User: Which surface of the target does this minibinder cover? The target is a maltose/galactoside acetyltransferase domain-containing protein from the Terrabacteria group.

Target sequence: MQIYKTFDTLRRYWRQMRLITIRDGWKKMAFMKRHHYFASVGENCYYQSNLLPAEPFLVSFHDNVAVSAGVRIVTHSALNTVFNHAEGSDRYLCRYGRVEIGSNVYIGADAIINYGVTVGDNCIIAAGAVVTKDVPSGSVVGGVPARIIGTYEESRRKLLAFSEPYLEKGLREPCTVEEMVSCENEYPDNGIQSKENPY

Starting binder: RFDFYDFYDFLSAMFDFLYNLFNGGDFDEEDLEAFREFLRENGYDSFKEALEAQLENMSERSSDFDSSDVDLSDFSDDELFAFFRDA

Predicted structure:
Amino acid sequence: MQIYKTFDTLRRYWRQMRLITIRDGWKKMAFMKRHHYFASVGENCYYQSNLLPAEPFLVSFHDNVAVSAGVRIVTHSALNTVFNHAEGSDRYLCRYGRVEIGSNVYIGADAIINYGVTVGDNCIIAAGAVVTKDVPSGSVVGGVPARIIGTYEESRRKLLAFSEPYLEKGLREPCTVEEMVSCENEYPDNGIQSKENPY
Amino acid sequence: RFDFYDFYDFLSAMFDFLYNLFNGGDFDEEDLEAFREFLRENGYDSFKEALEAQLENMSERSSDFDSSDVDLSDFSDDELFAFFRDA
């Protein structure tokens, strides 16, 4: 009886331990795809995070999805345990939700995707965002809770404009340390004035 | 026993050994003894001992791990090998 609980927990811990031993995000996703961790994984997916969802079989990735370091994908809510304990009840049930990530999606470092969320095609999830609602195709979302802050196409154009002068100088990936240091950081040219003030 | 980098290096080497072994599909007692010898060279007398140590190491490093949730005392190494080949 307890043997089956032990094996389920051990399998989960084993998979988590294996995940942290593969440092390359392309190799991590290739391994997890080969071993059928997720419900489905498309082509050209990248998973740098060392955080495996509790129910990875509820998560689907379409094509060309990049999951950055520290991303947490949530597949259930155990809020019910608090209500049950507070009332001496068993009437509150655990909620599970599938997470579906569309094609051409970038998920920034340390973002959280809540259970039941669908992210559409051509989306960018900003670093640190907490996504609690579906993300429409073509959107850039950020913040806590995440809100639409731009479009995929605008981000594409900005990155191309940034890149072109360096490409003309012959810069190509992978970059040397000197090349990395020489790249300029620019304030976003969207004109939004920061309300951060004064210190 | 190990510092943080020694922990990751051993864990990685153990998984690489095991998955190279499993990828062949069939393996015999000679293959398993080679793995046991790898474990002894790293200070473990058995796969169970090595696995228990790694679960404890993870428990110290992550609140997502609780080594007390897993009791391996009644399992042989062979039972654990069979389980993880299918995991």

Advisor: It covers a mostly helical stretch near the target's N-terminus, where Leu10, Tyr13, Trp14, Met17 and Ile20 offer nonpolar surface among several arginines. All structures and effects here are computed, and none is confirmed by experiment. Each round makes substitutions in the template, the best binder so far.

User: What does Ala87Gln do at the binder's C-terminus?

Advisor: Predicted affinity increases, so Gln87 enters the template. Alanine only grazes the target's Arg11, Trp14 and Arg15. Glutamine hydrogen-bonds to both arginines and makes a backbone hydrogen bond with Tyr37. Its longer, polar side chain probably suits this charged edge, although the binder's Asp16 loses its salt bridge to the target's Arg18.

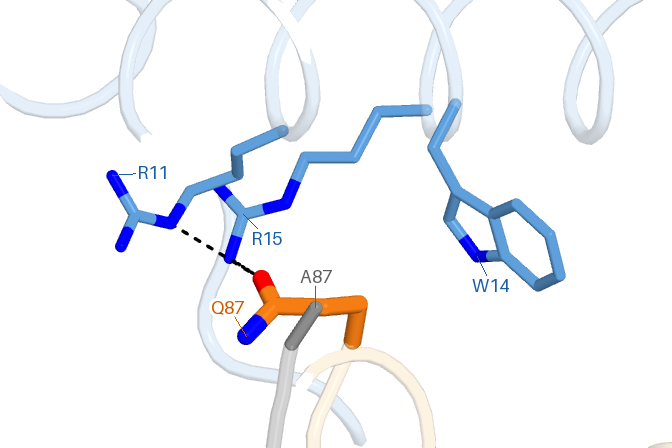
Ala87Gln beside Arg11, Trp14 and Arg15, with the old side chain gray, the new one orange and target residues blue. Here and below, any dashes link polar atoms that lie close in one sampled model; a bond that most other predictions lack is treated as absent in the text.

User: And Phe15Met, in the first helix?

Advisor: Computed binding goes down sharply, and the template stays. Phe15 lies against the target's Trp14, Met17, Arg18 and Thr21. The variant has no reliable placement, so contacts cannot explain the drop.

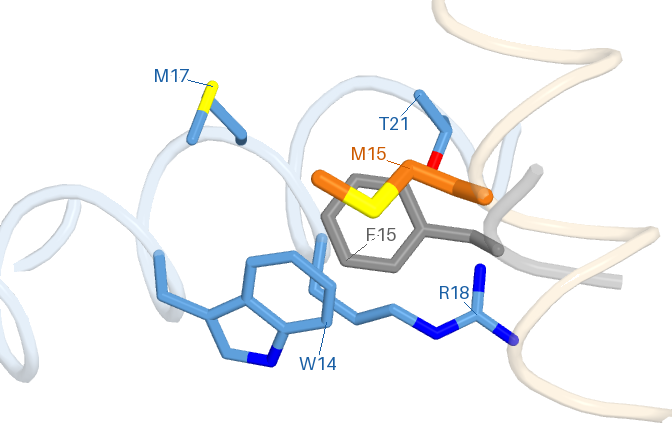
Phe15Met with the target's Trp14, Met17, Arg18 and Thr21.

User: How about Leu11Lys, Asp64Glu and Asp66Gln?

Advisor: They come out far behind in the prediction, with no dependable pose. Lysine may put a charge where Leu11 covers the target's Met17, Ile20 and Thr21. But the loop changes too, including Asp66, which has a backbone hydrogen bond with the target's Tyr13, so blame is uncertain.

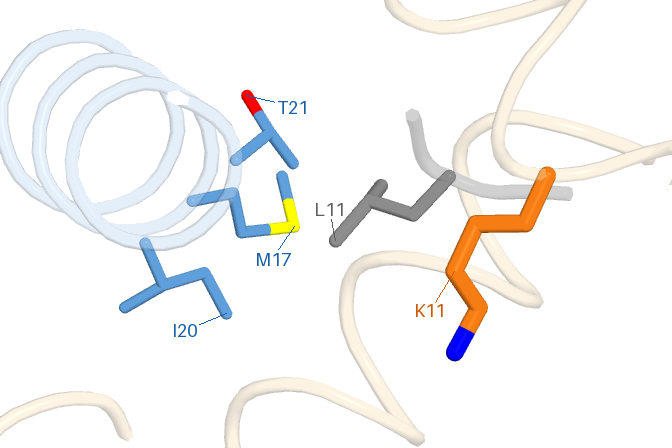
Leu11Lys laid onto the earlier pose, near the target's Met17, Ile20 and Thr21.

User: What if Phe15Met comes with Ser62Met and Phe84Leu?

Advisor: Predicted binding is improved, and all three are carried forward. Met15 keeps phenylalanine's partners, and Leu84, in the fourth helix, still meets the target's Leu10 and Trp14. In the loop, Met62 reaches the target's Gln16, whereas serine has no lasting contact. Since Met15 alone fares badly, its value seems to depend on one or both companions.

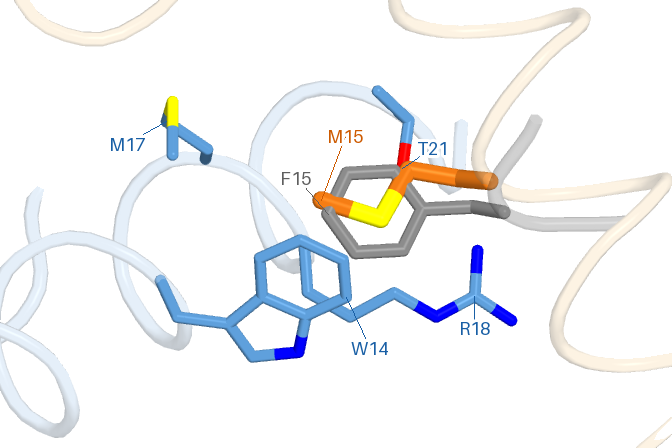
Phe15Met among the target's Trp14, Met17, Arg18 and Thr21.

User: What happens with Met15Glu?

Advisor: Predicted affinity decreases steeply, so Met15 stays. No trustworthy complex emerges. The target's Arg18 might attract glutamate, but Trp14 and Met17 also line this site, and burying a charge against them is probably costly.

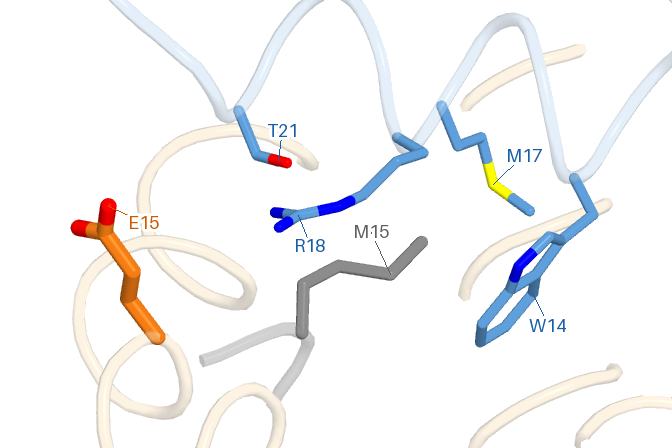
Met15Glu on the earlier pose, with the target's Trp14, Met17, Arg18 and Thr21.

User: And Leu11Asp, Asp69Ala, Val70Ala and Asp86Lys together?

Advisor: That variant is far inferior by the score and cannot be placed reliably. Asp69 and Asp86 only brush the target. Likelier causes are charging Leu11 and shortening Val70, a loop residue resting on the target's Thr9, Leu10 and Tyr13, though neither is isolated.

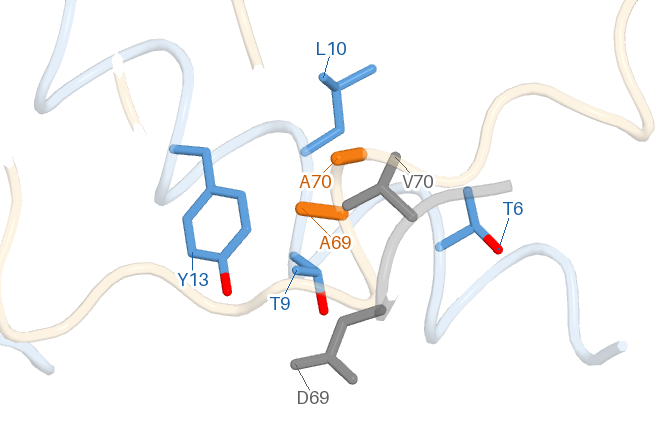
Val70Ala and Asp69Ala on the earlier pose, near the target's Thr6, Thr9, Leu10 and Tyr13.

User: How does Tyr19Asp fare in the first helix?

Advisor: It comes out behind in the prediction, and tyrosine stays. Tyr19 hydrogen-bonds to the target's Trp14 and lies against that residue, Arg18 and Phe31. Aspartate trades all this for a salt bridge to Arg18, which apparently cannot replace the ring's broad contact and its hydrogen bond.

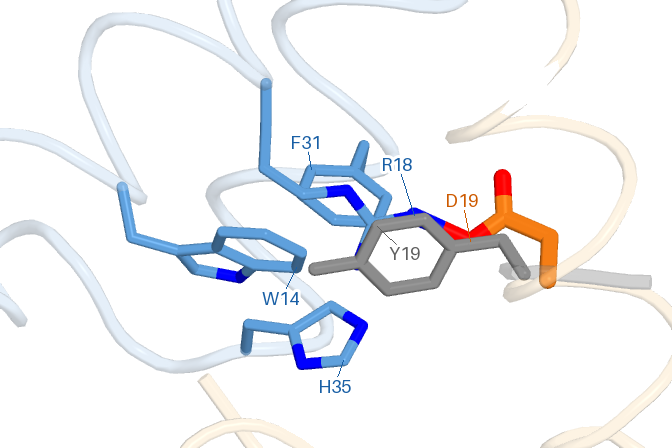
Tyr19Asp with the target's Trp14, Arg18, Phe31 and His35.

User: What about Met15Phe, Leu84Phe and Gln87Ala?

Advisor: Computed binding goes down a long way, so the template holds. Both phenylalanines keep most of the old contacts, though Phe15 misses the target's Thr21. Ala87 makes a backbone hydrogen bond with the target's His35 but loses the bonds to Arg11, Arg15 and Tyr37. That loss plausibly contributes, given the first round.

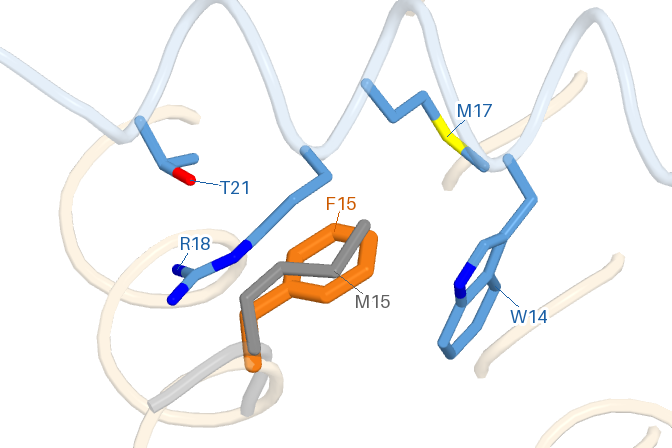
Met15Phe beside the target's Trp14, Met17, Arg18 and Thr21.

User: What comes of Met62Asn, Phe65Tyr and Asp69Glu in the loop?

Advisor: Predicted binding is essentially unchanged, and none is kept. Tyr65 gains a hydrogen bond to the target's Gln16 but leaves Met17, and Glu69 hydrogen-bonds to Tyr13. Asn62 gives up methionine's contact with Gln16. Gains and losses may cancel.

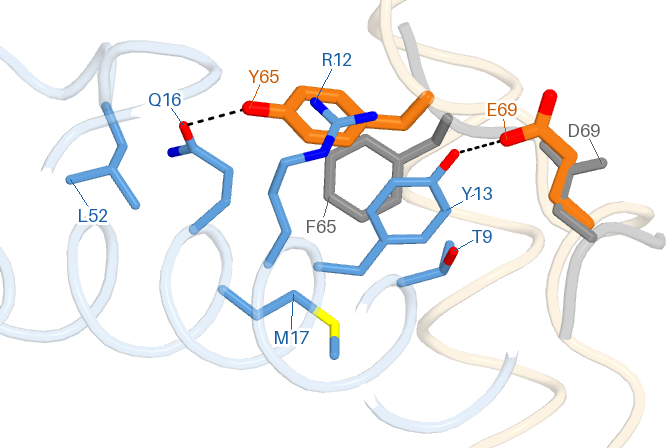
Phe65Tyr and Asp69Glu near the target's Thr9, Arg12, Tyr13, Gln16 and Met17.

User: And Leu51Glu, Met58Thr, Asp64Phe and Gln87Ile?

Advisor: Predicted binding is greatly reduced, with no credible pose. In the template's third helix, Leu51 touches the target's Trp14, and Met58 touches Met17 and Ile20. A charge and a shorter side chain could spoil that packing, while isoleucine cannot make Gln87's side-chain hydrogen bonds. These effects cannot be separated.

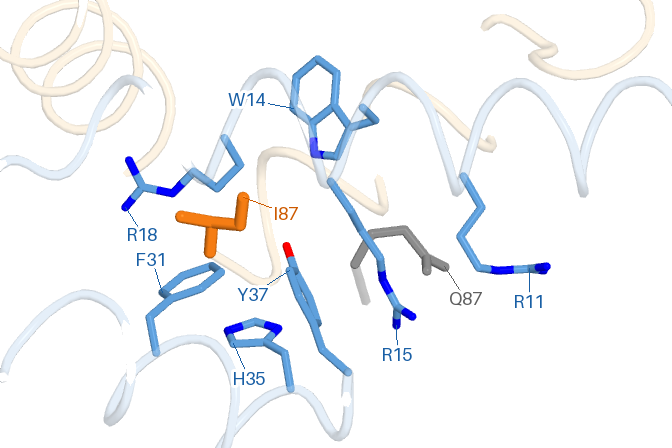
Gln87Ile on the earlier pose, with target residues including Arg11, Arg15 and Tyr37.

User: How do Met62Leu, Val70Leu, Leu84Phe and Gln87Phe compare?

Advisor: They fall far behind in the prediction, and the placement is again uncertain. Phe87 offers no polar group to the target's Arg11 and Arg15, and larger side chains at binder positions 70 and 84 might crowd the target's Leu10. Both explanations are tentative.

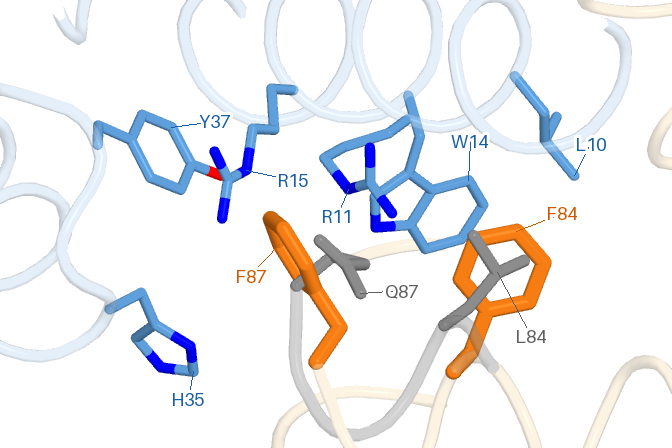
Gln87Phe and Leu84Phe on the earlier pose, near the target's Leu10, Arg11, Trp14 and Arg15.

User: What does Phe4Tyr do in the first helix?

Advisor: Computed binding stays about level, and Phe4 remains. Neither ring touches the target consistently, so the added hydroxyl has no evident partner there.

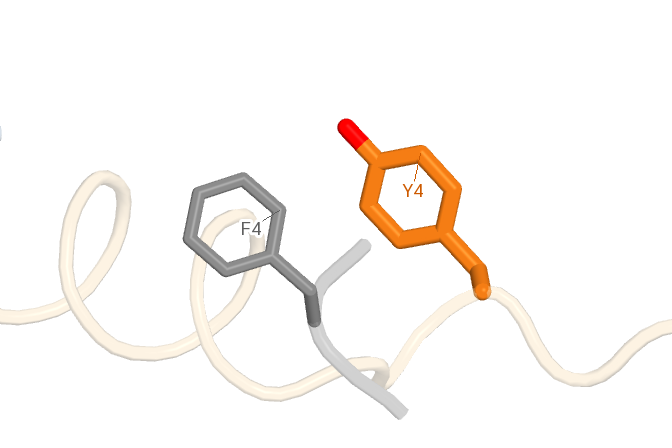
Phe4Tyr with the old binder laid onto the new pose and no target residue close enough to draw.

User: What about Met15Phe, Glu29Ser, Gln54Ile and Gln87Ala?

Advisor: This set is much inferior by the score. Phe15 keeps methionine's partners, position 29 stays off the interface, and Ile54 gains contact with the target's Met17. Ala87 touches the target's Trp14 but loses glutamine's hydrogen bonds, while the binder's Leu11, Tyr19 and Met62 each lose some packing. The earlier variant combining Phe15 and Ala87 also falls far behind, which makes that pair suspect.

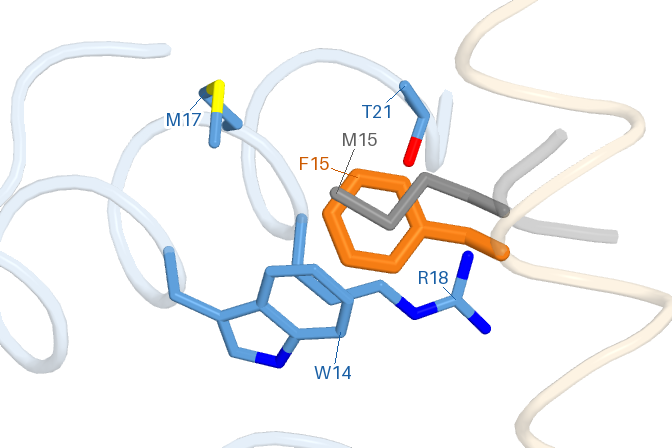
Met15Phe against the target's Trp14, Met17, Arg18 and Thr21.

User: And Tyr8Lys, also in the first helix?

Advisor: Predicted affinity hardly moves, so the template keeps Tyr8. Lysine preserves the hydrogen bond to the backbone of the target's Ile20 while losing contact with Thr21. The ring seems dispensable here.

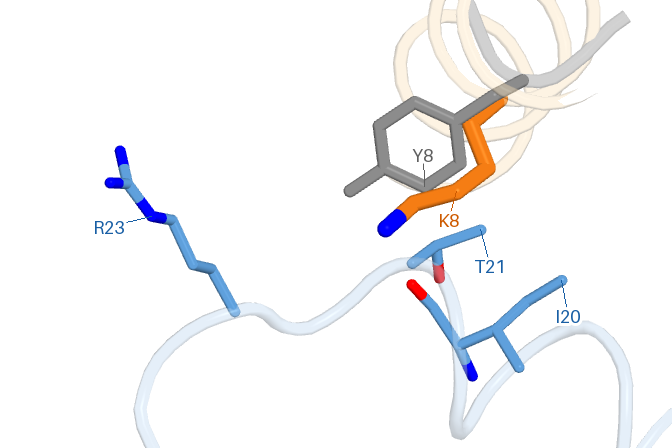
Tyr8Lys near the target's Ile20, Thr21 and Arg23.

User: What happens with Leu11Ser, Tyr19His, Phe65Leu and Val70Ala?

Advisor: Predicted affinity decreases heavily, and no convincing pose remains. Every substitution shrinks an interface side chain, including Phe65, which covers the target's Tyr13, Gln16 and Met17. Lost packing across the site is a reasonable inference, with no single culprit.

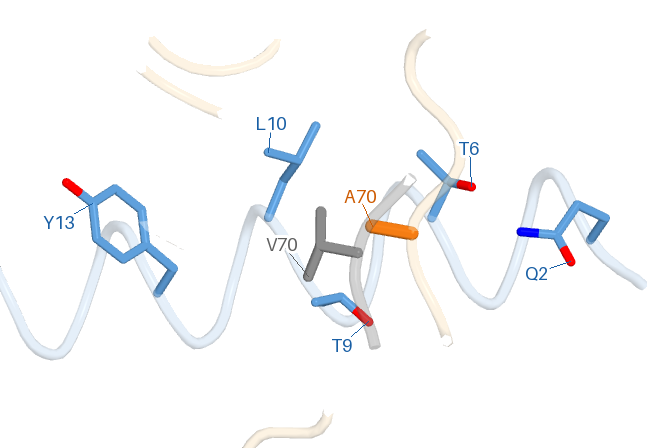
Val70Ala beside the target's Thr6, Thr9, Leu10 and Tyr13.

User: How about Met58Leu, Asp64Glu, Phe65Tyr and Asp69Leu?

Advisor: They come out ahead in the prediction and join the template. Leu58 keeps contact with the target's Met17 and exchanges Ile20 for Tyr13. Glu64 replaces a backbone hydrogen bond to Tyr13 with a salt bridge to the target's Arg72. Tyr65 leaves Met17, reaches Arg12 and hydrogen-bonds to Gln16, while Leu69, like aspartate, only skims the surface. No substitution earns sole credit, particularly as Tyr65 also appears in a neutral round and Glu64 in a losing one.

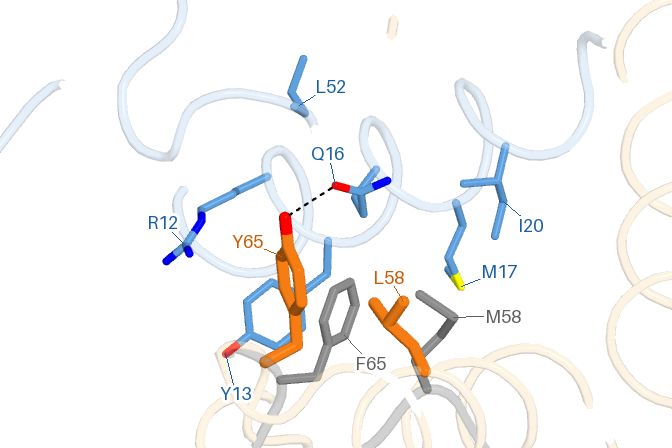
Phe65Tyr and Met58Leu with the target's Arg12, Tyr13, Gln16, Met17 and Ile20.

User: Which design is best overall?

Advisor: This latest template, which is far superior to the start by the score and has a confidently predicted interface. It carries Phe15Met, Met58Leu, Ser62Met, Asp64Glu, Phe65Tyr, Asp69Leu, Phe84Leu and Ala87Gln.

Final binder: RFDFYDFYDFLSAMMDFLYNLFNGGDFDEEDLEAFREFLRENGYDSFKEALEAQLENLSERMSEYDSSLVDLSDFSDDELFAFLRDQ

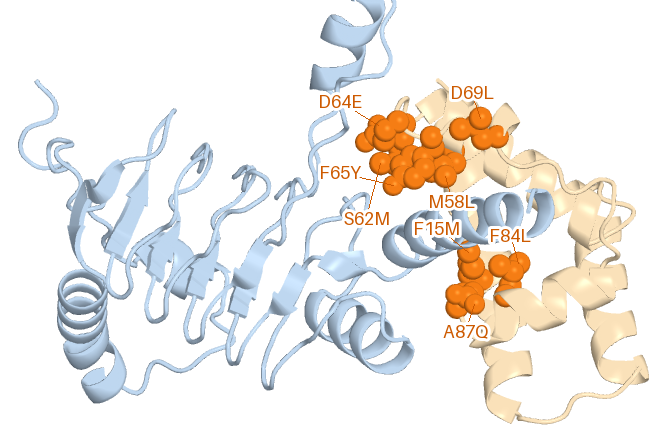
The final complex, with the target pale blue, the binder pale orange and side chains that differ from the start as orange spheres.

User: So what does this target want from a binder?

Advisor: The predictions favor nonpolar coverage of the target's Leu10, Tyr13, Trp14, Met17 and Ile20. The binder supplies it through Leu11, Met15, Leu18, Phe47, Leu51, Leu55, Leu58, Val70, Phe83 and Leu84, although several are never varied. Met15 is favored in company with Met62 and Leu84.

Around that core, they favor side chains that can both pack and hydrogen-bond: Tyr19 at the target's Trp14, and Gln87 at Arg11 and Arg15. Tyr65 facing the target's Gln16 and Glu64 facing Arg72 have support only as part of a group. Binder positions 4 and 8 tolerate the substitutions tried.

The predictions disfavor an acid at binder position 15 or 19, despite the target's nearby Arg18. On evidence from combined substitutions, they also argue against charged or small polar residues at 11, shrinking several interface side chains together, and nonpolar replacements for Gln87.